Interviewer: The target is the tRNA threonylcarbamoyladenosine biosynthesis protein TsaE from Cytophagales: MQILSIANLAALPTAAQQLAAAITASGCAVVAFEGEMGAGKTTLIRALCAALGVEDDVSSPTFALVNEYRDGQGQPVYHFDFYRIDSEEEATRMGVAEYFDSGYLCLVEWPGRVAGLLPPQRLLVEVTVTGPESRQLSISNEQ

The starting nanobody, numbered sequentially along its chain, is: DVQLQASGGGSVQAGGSLRLSCVASQNILNFFQMGWYRQVPGSQRERVALIGRWAILYAGSVEGRFTISRDNAKNSIYLQMNNLKPEDSAVYYCRAVRRGKYWGQGTQVTVSS

Co-folded model of the target and the binder:
């Protein structure tokens, strides 16, 4: 388990670079983001995508289920938000398992809604509010 | 299936250099991560250097002396090992990650005093 502290918004780009390194070290292409609504999961994902060289506008994919971005090397990055999903069956019908099995980076918000579909080997990032502008990231490999 | 062929090991005197190569049977652009691990008898394999899409990482014991690199046209990664020490003696393994972990056969590096 790795702990990263984010003292304020200005520290976010550095924390995003550290998260990118942690993702690389993990060998896990699926990264599950946990945290309460308003904890800053999408803000963190936007900063992470910037650190990966994504130039697209990054936002939660509320209607499309998944947004596709290209990193600085032209490889896909898939961004999921399962907040509004009705069931795991809906996610299955939409083919999310194909994305998780692709080998490309999958950034997943609200992963508990599809817990049965997530690969056993994944990275868990827990975002905890520690103050008005501060956060703590807890980064761990799931098996 | 993924096959990894590691080569470039050998014997050198302390302070010397070696370059390891690992050729993959598939396009390495699609691997999430590749890297080098090493093992001495009786110990677990230890991480030496990793190369991913967005970062390169080194074990503290080799940082500044070893350099991992990638040649996408040759589907290869390399480990340039400079200023070698006797404690660098080990079997070195190439590893690639996509959906699972794929290991190459080892290549022996022996550093004498």
């Amino acid at each position: 388990m790795q702990i990263l502290s984010i003292a304020n918004l200005a520290a976010l780009p550095t924390a995003a670079q550290q998260l990118a390194a942690a993702i690389t070290a993990s060998g896990c292409a699926v990264v599950a983001f946990e945290g309460e609504m308003g904890a800053g999961k999408t803000t963190l994902i936007r900063a992470l995508c910037a650190a990966l060289g994504v130039e697209d506008d990054v936002s939660s994919p509320t209607f499309a289920l998944v947004n596709e971005y290209r990193d600085g090397q032209g490889q896909p990055v898939y961004h999921f938000d399962f907040y509004r999903i009705d069931s795991e069956e809906e996610a299955t019908r939409m083919g999310v398992a194909e994305y998780f099995d692709s080998g490309y980076l999958c950034l997943v918000e609200w992963p508990g809604r599809v817990a049965g579909l997530l690969p056993p080997q994944r990275l868990l990032v827990e975002v905890t509010v520690t103050g008005p502008e501060s956060r703590q990231l807890s980064i761990s490999n799931e098996q | 299936d993924v096959q990894l062929q590691a080569s470039g090991g050998g014997s050198v005197q302390a302070g010397g250099s070696l370059r390891l190569s690992c050729v993959a049977s598939q396009n390495i652009l699609n691997f999430f991560q590749m890297g080098w691990y090493r093992q001495v008898p009786g110990s677990q394999r230890e991480r030496v250097a990793l190369i991913g899409r967005w970062a390169i990482l080194y074990a503290g014991s080799v940082e500044g002396r070893f350099t991992i690199s990638r040649d996408n046209a040759k589907n290869s990664i390399y480990l340039q090992m400079n200023n070698l020490k006797p404690e660098d003696s080990a079997v070195y393994y190439c590893r690639a990650v996509r959906r699972g972990k794929y290991w190459g056969q080892g290549t022996q590096v022996t550093v004498s005093s």

Designer: All the complexes are computer models, and the binding outcomes are predictions drawn from them, not measurements.

Interviewer: The first mutant is R53K, in the binder's CDR2. The arginine lies against target Q75, and its backbone hydrogen-bonds to Q73. What happens?

Designer: Predicted affinity falls sharply, and the model finds no reliable binding arrangement. Lysine keeps the positive charge, so charge alone seems insufficient here. The starting design remains the template, the best so far.

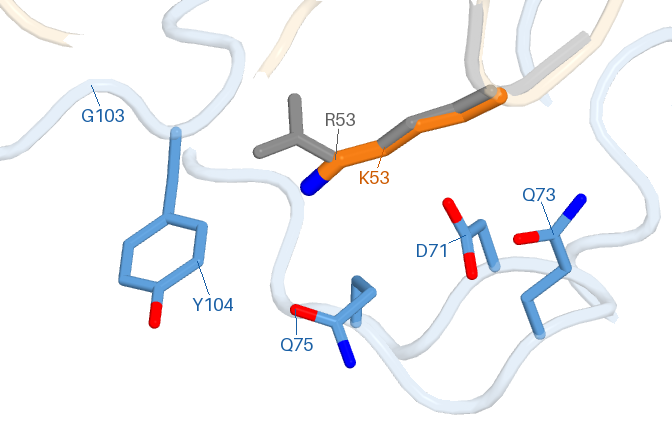
R53K near target Q73 and Q75, with the old side chain gray, the new one orange and target residues blue. The close-ups each come from a single predicted structure, whose polar contacts are dashed; only those that persist from model to model count as bonds in the text.

Interviewer: What about W54I? This CDR2 tryptophan rests on target L52 and L105 and hydrogen-bonds to D71.

Designer: It is predicted to be strongly deleterious, leaving no convincing complex. Isoleucine is hydrophobic too, but probably lacks the reach to cover both leucines, and its side chain cannot form hydrogen bonds.

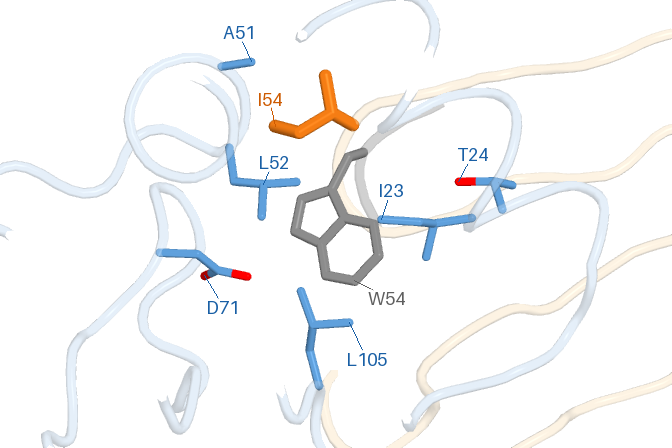
W54I beside target L52, D71 and L105.

Interviewer: And L50E, where the CDR2 leucine meets target A25?

Designer: Predicted affinity drops steeply, and the binder's placement becomes uncertain. Burying a carboxylate against an alanine's methyl group is likely to be costly.

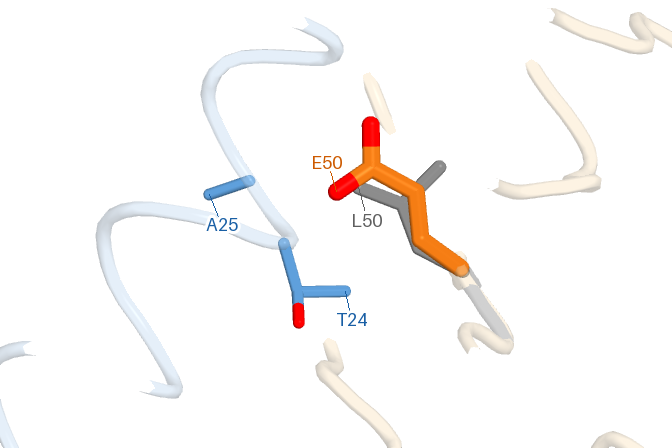
L50E near target T24 and A25.

Interviewer: L57V changes a CDR2 leucine that touches T24 and A25 on a target helix.

Designer: That is predicted to be beneficial and becomes the template. Valine contacts A21 and A25, although binder R99 loses its salt bridge to target D101. A compact hydrophobic group may fit more neatly against these small alanines.

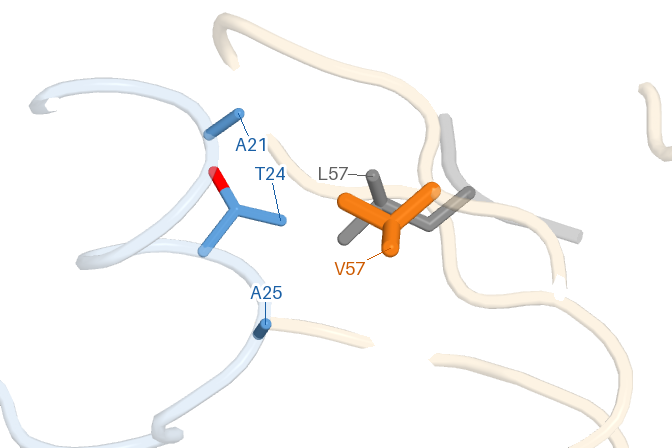
L57V beside target A21, T24 and A25.

Interviewer: How does I51N fare? That CDR2 isoleucine only grazes target T24.

Designer: Predicted affinity falls a long way, with no dependable docked structure. So faint a contact cannot explain that. Isoleucine may support the nanobody's own fold beneath the loop.

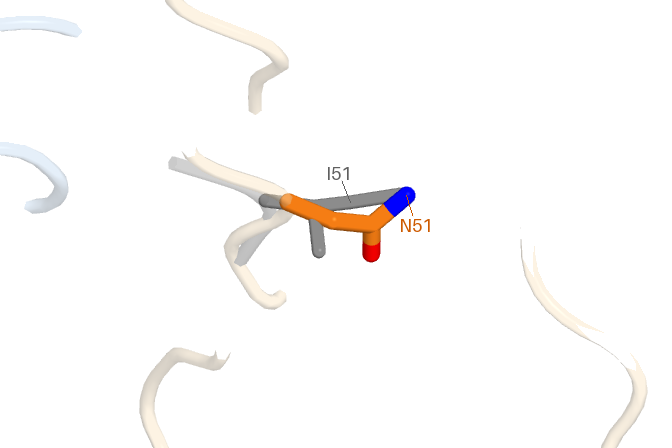
I51N, with no target residue close enough to draw.

Interviewer: N30V is in CDR1, where the asparagine makes no consistent contact with the target.

Designer: The prediction is neutral, so the template stays. Valine makes no lasting contact either, which probably accounts for this, though binder R53 now leans on target Q73.

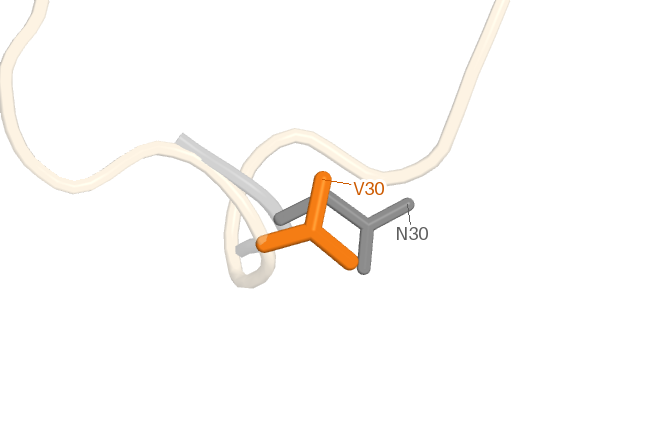
N30V, with no target residue near enough to show.

Interviewer: In CDR3, R98 brushes target S102 and G103. What does R98K do?

Designer: Predicted affinity is essentially unchanged, and the mutation is left behind. Lysine just skims G103, so neither basic side chain appears to gain much from this loop.

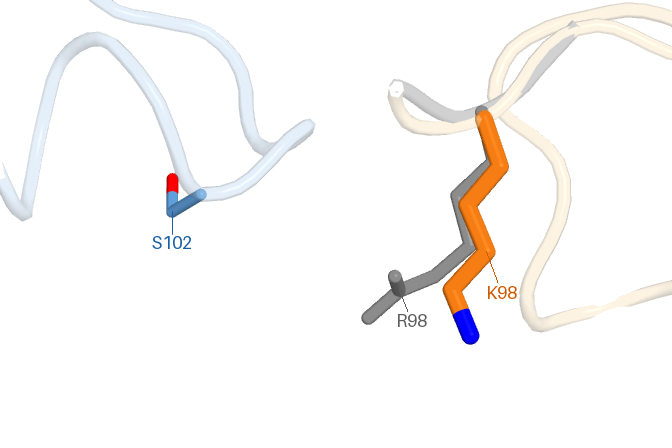
R98K near target S102.

Interviewer: Next is W54Y, replacing the tryptophan that covers target L52 and L105 and bonds to D71.

Designer: It is predicted to be deleterious. Tyrosine keeps those partners and also presses on D71. Binder R53 gains contact with target Y104 and a hydrogen bond to the G103 backbone, while binder A55 makes a backbone hydrogen bond to T24. These gains don't explain the decline, but tryptophan's larger ring may fill the site better.

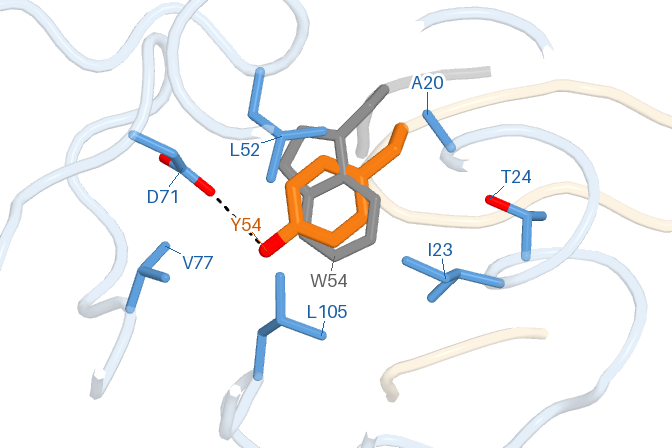
W54Y among target L52, D71 and L105.

Interviewer: What of V57T, where the template's valine sits on target A21 and A25?

Designer: Predicted affinity falls heavily. Threonine hardly reaches either alanine, though binder R99 comes to rest on target D101. Threonine is shaped much like valine, so its hydroxyl is the likely problem on a patch that accepts valine or leucine.

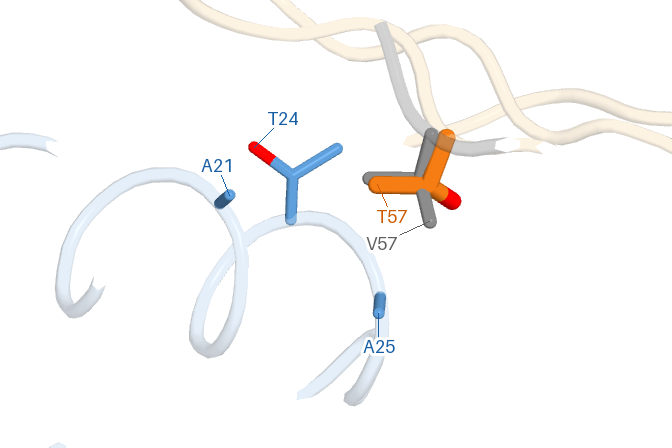
V57T beside target A21, T24 and A25.

Interviewer: R98F replaces the CDR3 arginine that lightly touches target S102 and G103.

Designer: Predicted affinity rises, and this mutant becomes the template. Phenylalanine lies against G103 and Y104, plausibly because glycine leaves room for a flat ring beside the tyrosine. Binder N30 also gains a hydrogen bond to target Q75 and contact with Y104, and binder R53 forms a salt bridge with D71. Binder R99 loses its hydrogen bond to the D101 backbone.

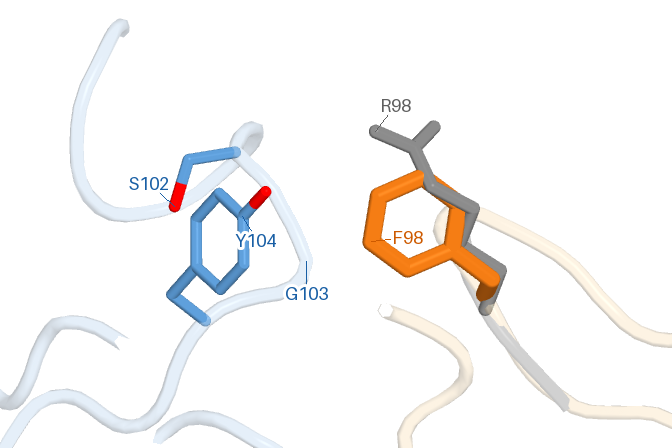
R98F beside target S102, G103 and Y104.

Interviewer: And W54Y on this template? The tryptophan still contacts target L52, L105 and D71.

Designer: The mutation is again predicted to be deleterious. Tyrosine keeps those partners, and binder R53 and A55 make the same gains as in the earlier tyrosine mutant. However, the new N30 contacts and the R53 salt bridge disappear, which may contribute.

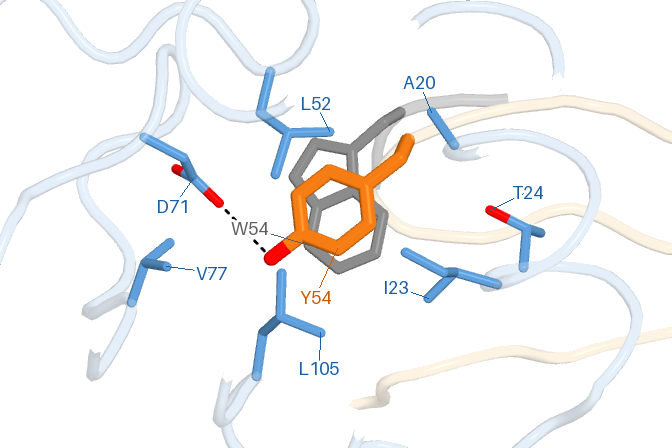
W54Y on the L57V/R98F template, near target L52, D71 and L105.

Interviewer: Now R53N. The arginine has its salt bridge to target D71, a backbone hydrogen bond to Q73, and contact with Q73 and Q75.

Designer: This is predicted to be beneficial, and it is carried forward. Asparagine only rests against Q73, and binder N30 lets go of target Q75 and Y104, so the contacts don't explain the improvement. A short polar side chain may be easier to accommodate here, and the salt bridge appears dispensable.

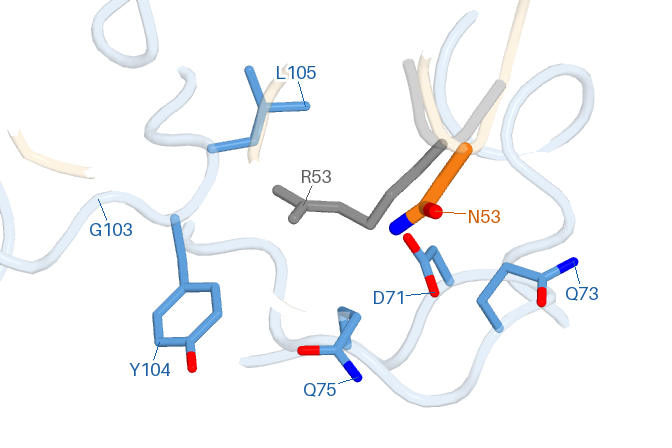
R53N near target D71, Q73 and Q75.

Interviewer: With N53 in place, how does W54Y do? The tryptophan's partners remain target L52, L105 and D71.

Designer: Predicted affinity falls once more. Tyrosine reaches the same residues and still hydrogen-bonds to D71. A preference that holds across these templates probably comes from the tryptophan ring itself.

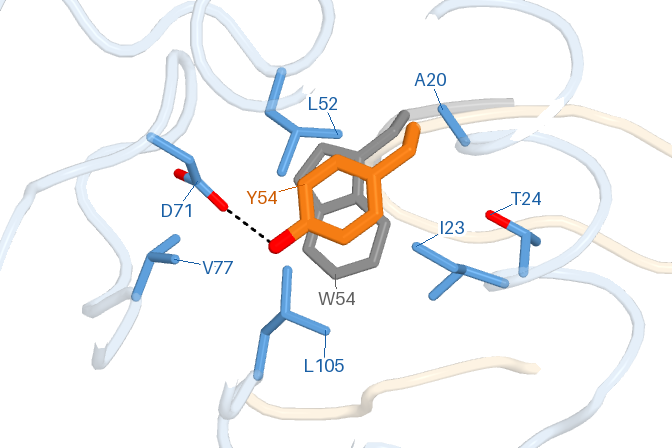
W54Y on the template carrying N53, beside target L52, D71 and L105.

Interviewer: What about N53F, given that the asparagine touches target Q73?

Designer: A large loss of affinity is predicted. Phenylalanine contacts Q75 instead, and a bulky nonpolar ring may suit these glutamines poorly. Polarity cannot be the whole story, since lysine also fares badly.

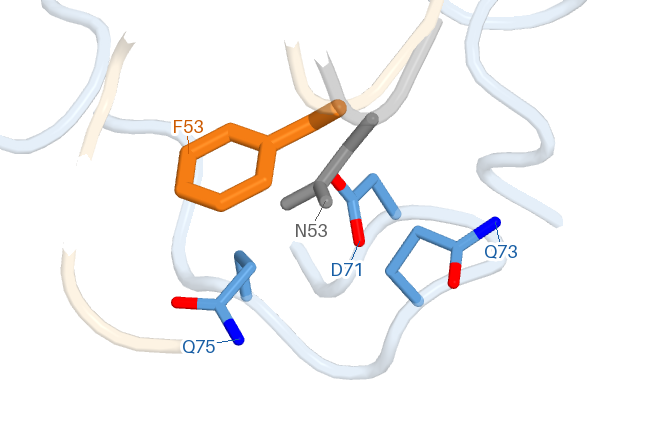
N53F near target D71, Q73 and Q75.

Interviewer: F32I alters a CDR1 phenylalanine nestled against target I23, G27, C28 and A29.

Designer: It is predicted to be neutral and is not adopted. Isoleucine retains only G27, but binder L29 now touches target Q75, binder N30 hydrogen-bonds to Q75, and binder Q33 meets G27. These adjustments may offset the lost packing.

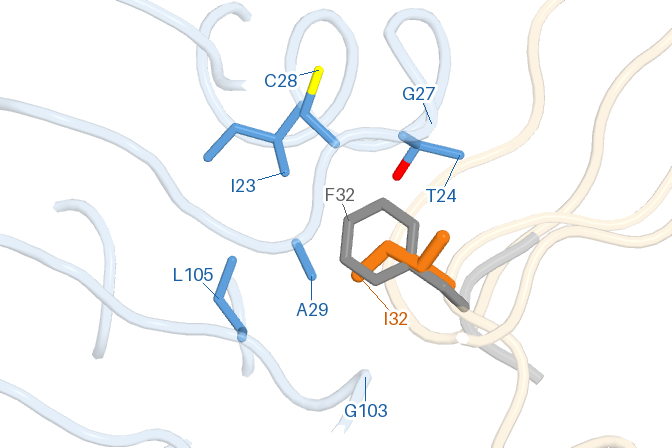
F32I beside target I23, G27, C28 and A29.

Interviewer: And F98M, where the CDR3 ring lies on target G103 and Y104?

Designer: The prediction is strongly deleterious. Methionine loses Y104 and scarcely touches G103. Like arginine and lysine, it is flexible and has no aromatic ring, which suggests this loop rewards a flat face more than hydrophobicity alone.

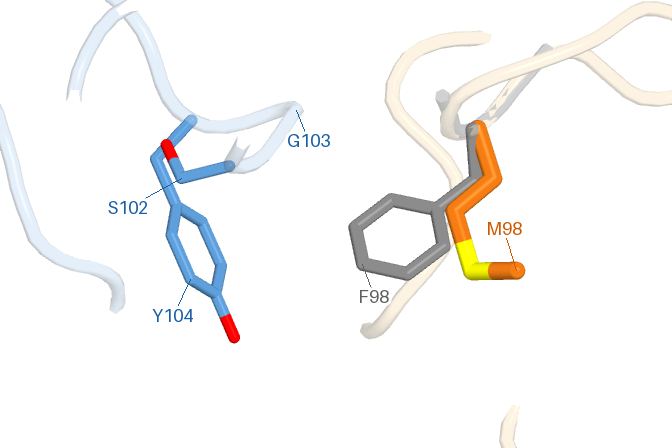
F98M near target S102, G103 and Y104.

Interviewer: Which design is best overall?

Designer: R53N/L57V/R98F, with a confidently modelled interface and predicted affinity far above the start. Its sequence is: DVQLQASGGGSVQAGGSLRLSCVASQNILNFFQMGWYRQVPGSQRERVALIGNWAIVYAGSVEGRFTISRDNAKNSIYLQMNNLKPEDSAVYYCRAVFRGKYWGQGTQVTVSS

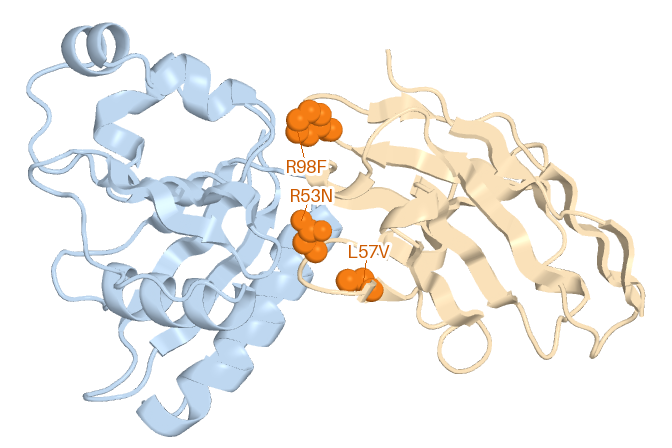
The final complex, with the target pale blue, the binder pale orange and the mutated side chains as orange spheres.

Interviewer: So what does this target want from a binder?

Designer: The predictions favor tryptophan at binder position 54, covering target L52 and L105 while hydrogen-bonding to D71, and phenylalanine at 98, against target G103 and Y104. The target helix bearing A21 and A25 prefers nonpolar partners, leucine at binder 50 and compact valine at 57. Binder A55 also rests on that helix and Q33 hydrogen-bonds to its backbone, though neither is varied. Asparagine is the best option tried at binder 53, beside target Q73. Binder F32 makes broad contact but can give way to isoleucine, and position 30 tolerates valine.

The models argue against glutamate at binder 50, threonine at 57, lysine or phenylalanine at 53, smaller residues at 54 and methionine at 98. They also favor keeping binder I51 over asparagine, even though it hardly meets the target.